The binder covers a surface of an N-acetyltransferase domain-containing protein that is made largely of loops, with neighboring helices and strands also contributing. It is a 70-residue minibinder, and each step below tries one substitution on the running best, beginning with the starting design. All structures and binding outcomes here come from computation, and none has been measured.

Target sequence: MNTFLETGRLVLRGFTEADADHLLALDNDPDVMRFINGGRPTSREAIQTQTLPRLLHDYPCFGTRGYWAAEEKSTGLFLGWFEFRPLDDHNPAVVELGYRLNKAAWGRGYATEGSRALIHKGFTVLGVERVTANTMAVNTGSRRVMEKAGLTFLRSFTGEWPEAIEGSEQGEVEYELTRVKWVQYA

Starting binder sequence: MYNKELELTEREVRLIVKYMKLRNLSLDEVIEVYYEYFKRKGSKKKWKDPEELKEYLLEDLKRFPGIRLH

Binder residue Y37, in helix 2, rests against the target's P162. Compare the Y37->I variant with the starting design: which binds the target more tightly?

Prediction: The starting design does. The variant cannot be placed reliably on the target. Isoleucine is shorter and branches next to the backbone, so it may reach the target loop poorly.

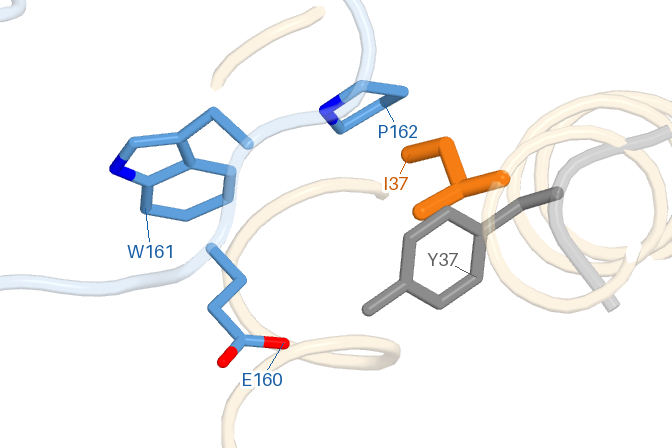
Y37->I near target E160, W161 and P162, with the old side chain gray, the new one orange and target residues blue. Throughout, dashed lines are the polar contacts of just the one model drawn; a bond that most other predictions lack is treated as absent in the text.

L69 lies in a binder loop and makes no lasting contact with the target. Would L69->D help or hurt the interaction?

Prediction: Neither, really. Aspartate also finds no regular partner, which probably explains why the added charge is tolerated. The substitution is not kept.

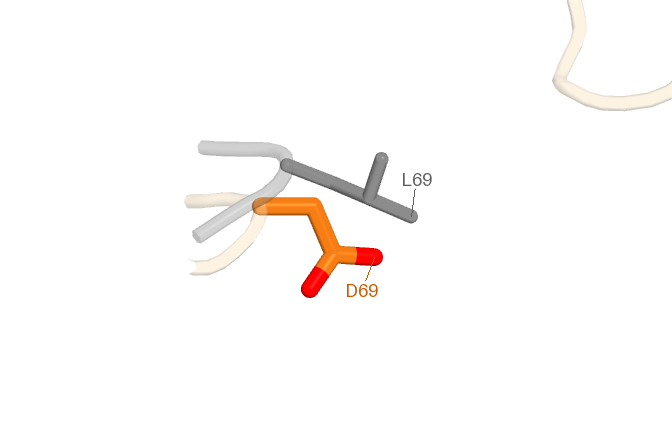
L69->D, with no target residue close enough to be drawn.

L27, in binder helix 2, only grazes the target's Q50. Does L27->V help or hurt?

Prediction: Hurts. No dependable binding arrangement emerges, and leucine stays. So faint a contact hardly explains the result; leucine may instead support the binder's own fold.

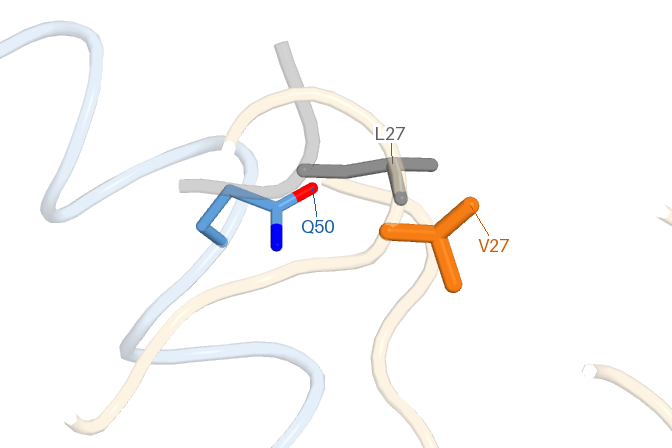
L27->V near target Q50, with the variant laid onto the earlier design's pose.

V33, also in binder helix 2, lies against target P162 and E163. Which binds more tightly, the V33->A variant or the running best?

Prediction: The V33->A variant, which becomes the running best. Alanine keeps the contact with P162 and gives up E163, while the binder's Y34 gains a hydrogen bond to the backbone of target E160. A smaller side chain that favors helices may let helix 2 settle better against this loop.

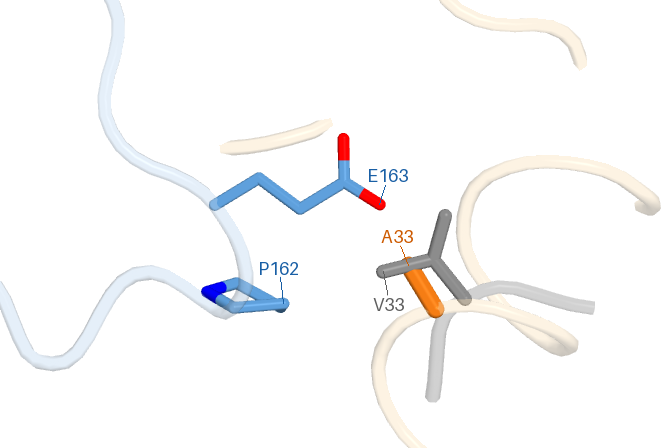
V33->A beside target P162 and E163.

R23, at the end of binder helix 1, leans on the target's I165. Would R23->P help or hurt the interaction?

Prediction: Hurt, and badly. The variant has no convincing placement and is set aside. Proline lacks a backbone amide hydrogen and restricts the chain's shape, so it probably distorts the helix end as well as removing arginine's reach.

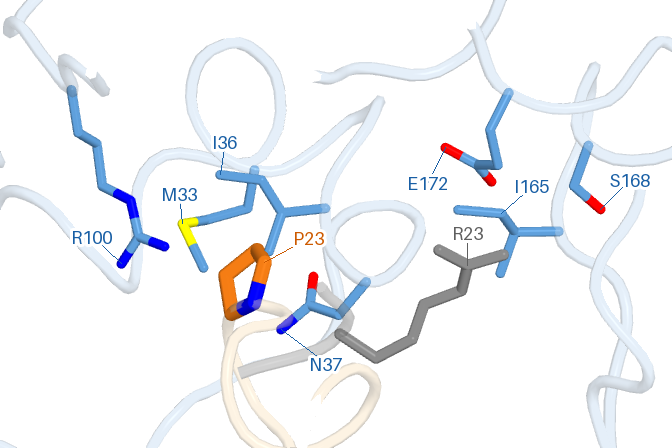
R23->P laid onto the earlier design's pose, among target residues including I36, N37 and I165.

In the running best, binder Y37 lies along target E160, W161 and P162. Does Y37->M help or hurt?

Prediction: Neither. Methionine still meets E160 and P162, though it misses W161. A long, flexible side chain can apparently replace the ring where isoleucine could not. With no advantage to the change, tyrosine stays.

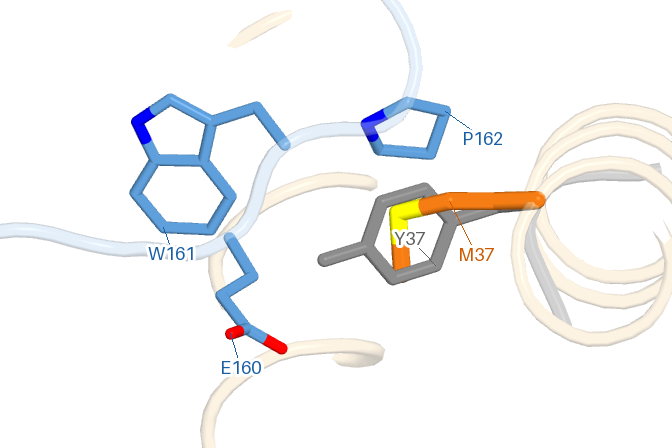
Y37->M beside target E160, W161 and P162.

R23->Y puts an aromatic ring where the binder's helix 1 arginine touches target I165. Compare this variant with the running best: which binds more tightly?

Prediction: The running best does. The variant's position on the target is uncertain. Since tyrosine and proline both fall short, arginine's flexibility or positive charge may matter near this acidic target loop.

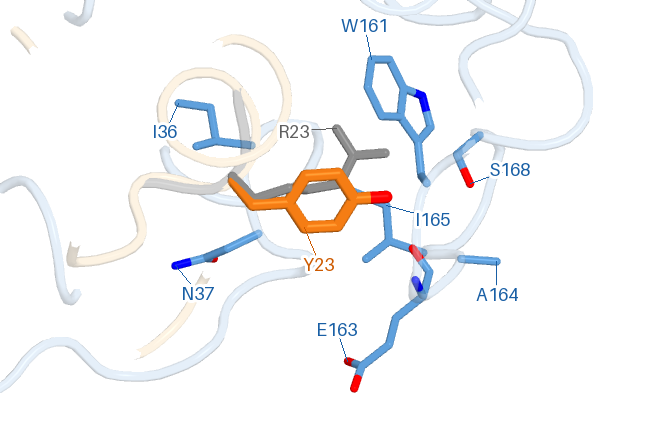
R23->Y laid onto the earlier design's pose, near target residues including N37, W161, E163 and I165.

R68, in the loop at the binder's C-terminal end, forms a salt bridge with target D89. Would R68->S help or hurt the interaction?

Prediction: Help, and it is carried forward with V33->A. Serine only brushes target L87 and D89, but contacts shift elsewhere. Binder R11 gains a hydrogen bond to the backbone of target T158, binder K21 meets target R54, and binder L22 moves from target W161 to I36. Binder R23 and N24 lose their respective contacts with target I165 and M33. The salt bridge may have held the binder in a position less suited to helix 1.

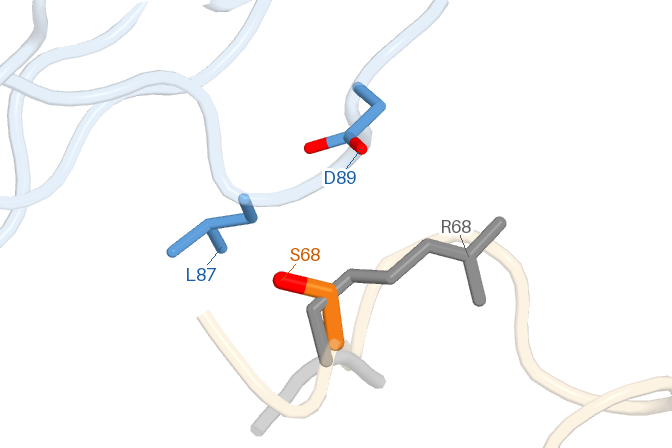
R68->S near target L87 and D89.

Y19, in binder helix 1, presses against target W161 and P162 and hydrogen-bonds to the backbone of E163. Does Y19->V help or hurt?

Prediction: Hurts, by a wide margin. No reliable complex is modelled, and tyrosine stays. Valine has neither the broad ring nor the hydroxyl, so it probably sacrifices both the packing and the hydrogen bond.

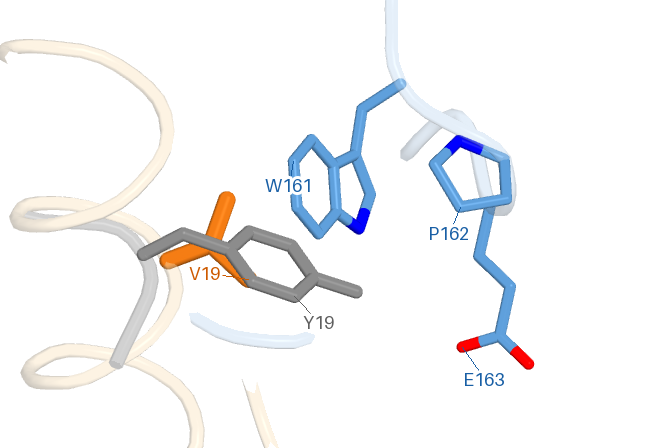
Y19->V beside target W161, P162 and E163.

Y19->N replaces the same tyrosine, which touches target W161, P162 and E163, with a small polar residue. Which binds more tightly, this variant or the running best?

Prediction: The running best, by far. Asparagine reaches only W161. Helix 1 also loses the hydrogen bonds from binder R11 to target T158 and from binder K18 to target N134, along with binder R23's contact with target N37. Together with the valine result, this suggests that tyrosine's size and reach help seat the whole helix.

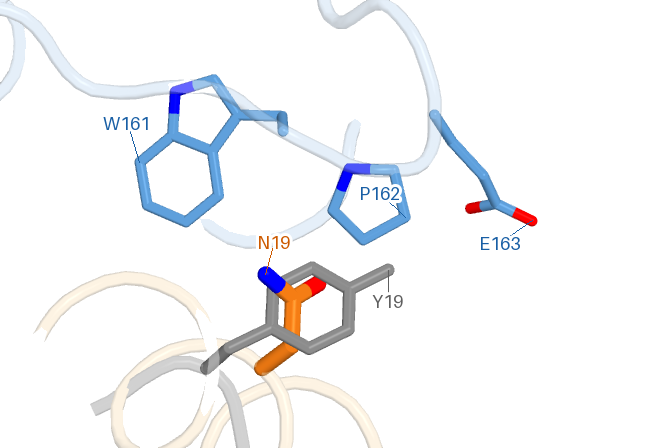
Y19->N beside target W161, P162 and E163.

K41, in binder helix 2, makes a salt bridge with target E160. Would K41->N help or hurt the interaction?

Prediction: Neither, really. Asparagine makes no consistent contact with the target, so the bridge seems to contribute little, as is common for charge pairs exposed to water. The running best keeps lysine.

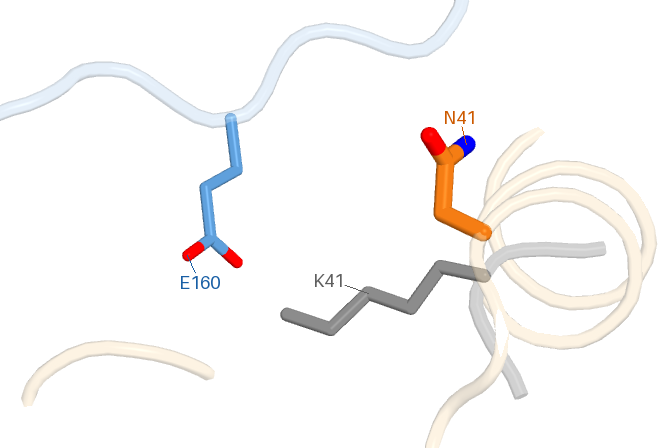
K41->N near target E160.

With A33 and S68 now in the binder, its Y37 spans target E160, W161 and P162. Does Y37->I help or hurt in this setting?

Prediction: Hurts greatly, and it is not kept. Isoleucine touches only P162, and binder R40 loses its hydrogen bond to that residue's backbone. Binder L22 regains target W161, evidently without making up the loss. Given that methionine was tolerated, the position probably needs length, without branching next to the backbone.

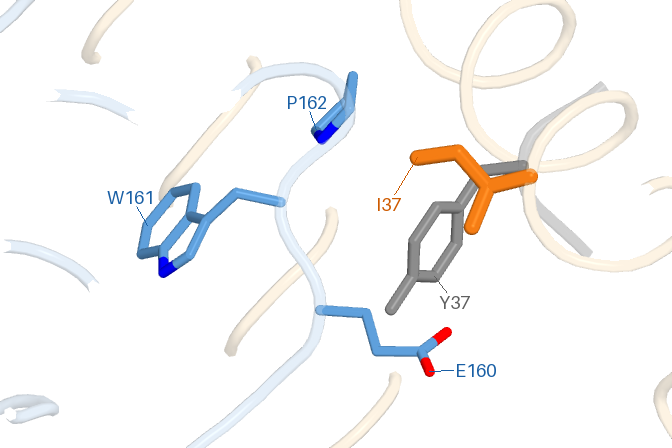
Y37->I beside target E160, W161 and P162.

I67, in the binder's C-terminal loop, makes only glancing contact with target L87. Compare the I67->V variant with the running best: which binds more tightly?

Prediction: Neither; they look equivalent. Valine skims L87 in much the same way, suggesting that isoleucine's extra carbon does little at this edge. The running best is unchanged.

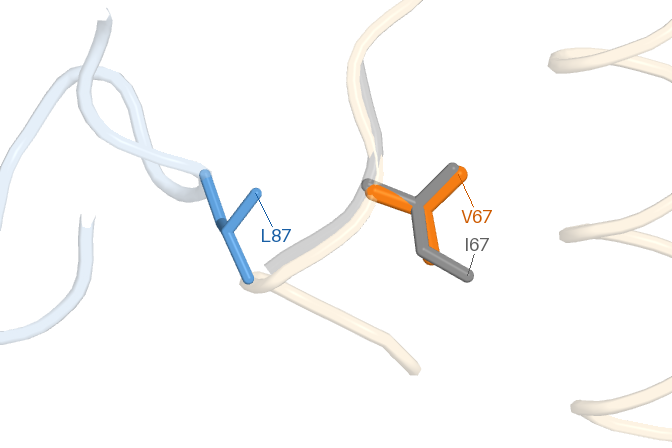
I67->V near target L87.

L22, in binder helix 1, sits against I36 in a target helix. Would L22->N help or hurt the interaction?

Prediction: Help, by a large margin, and the variant becomes the running best. Asparagine keeps the contact with I36, while neighboring binder R23 gains a salt bridge with target E163. A smaller, polar residue may let the helix end adjust so that the arginine reaches this partner.

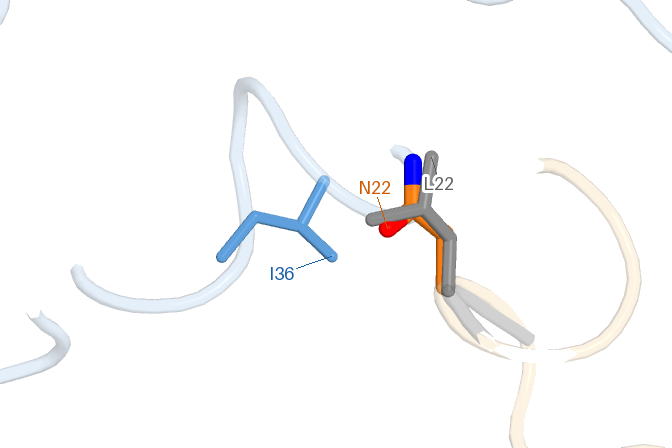
L22->N beside target I36.

K21, in binder helix 1, rests on target R54 and lies close to another positive charge, target R85. Does K21->Y help or hurt?

Prediction: Hurts, so lysine stays. Tyrosine still touches R54 and removes the pairing of like charges with R85. The contacts therefore do not explain the setback.

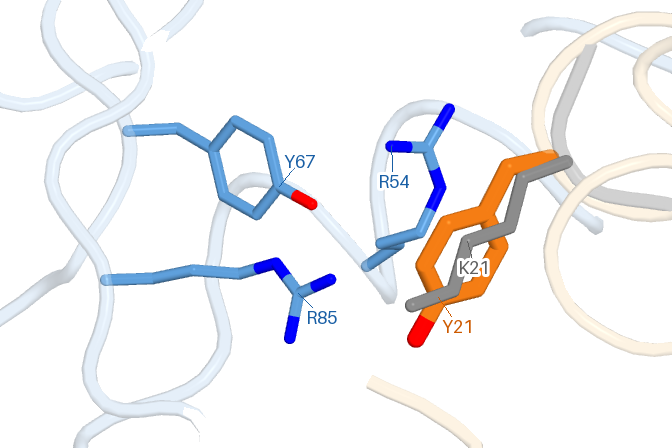
K21->Y among target R54, Y67 and R85.

Y34, in binder helix 2, lies against target P162 and hydrogen-bonds to the backbone of E160. Y34->F removes just its hydroxyl. Which binds more tightly, this variant or the running best?

Prediction: The running best does. Phenylalanine keeps the P162 contact but cannot make the hydrogen bond. Binder L15 and A33 lose touch with target E160 and P162, respectively, and binder Y19 loses its bond to the backbone of target E163. A new salt bridge from binder K18 to target E172 and a hydrogen bond from binder N22 to the backbone of target I36 do not appear to compensate. The hydroxyl probably helps align the target loop with both helices.

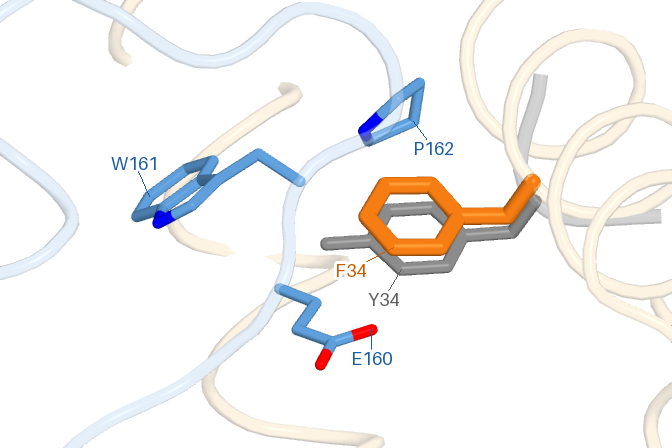
Y34->F beside target E160, W161 and P162.

The best design overall combines V33->A, R68->S and L22->N, and it is predicted to bind far better than the start, with a confidently modelled interface.

Final binder sequence: MYNKELELTEREVRLIVKYMKNRNLSLDEVIEAYYEYFKRKGSKKKWKDPEELKEYLLEDLKRFPGISLH

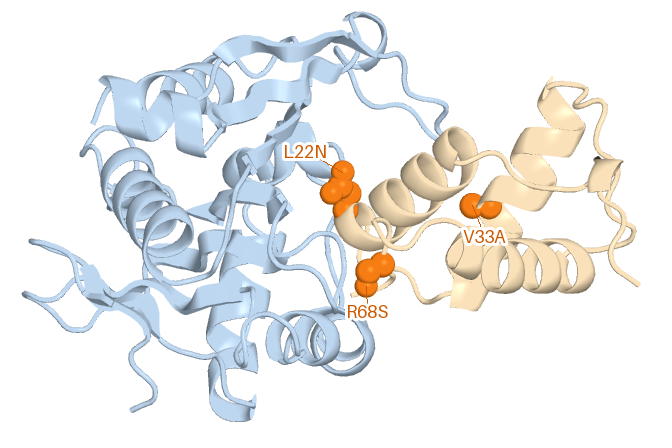
The whole final complex, with the target pale blue, the binder pale orange and side chains that differ from the start as orange spheres.

What does this target want from a binder? The predictions favor two helices gripping the target loop from T158 to E163, covering W161 and P162 and hydrogen-bonding to the loop's backbone. On the binder, that means tyrosine at 19 and 34, a long side chain such as tyrosine or methionine at 37, and a small one at 33. Binder R11, L15, K18 and R40 also contact this loop, although none was varied. Toward the end of helix 1, the predictions prefer lysine at 21, asparagine at 22 and arginine at 23, which can pair with target E163.

Elsewhere on the binder, serine is favored over arginine at 68, while 41, 67 and 69 tolerate the substitutions tried, so a salt bridge alone is no reason to keep a residue. The predictions argue against shrinking Y19, removing the hydroxyl of Y34, putting isoleucine at 37 or valine at 27, replacing K21 with tyrosine, and trading R23 for proline or tyrosine.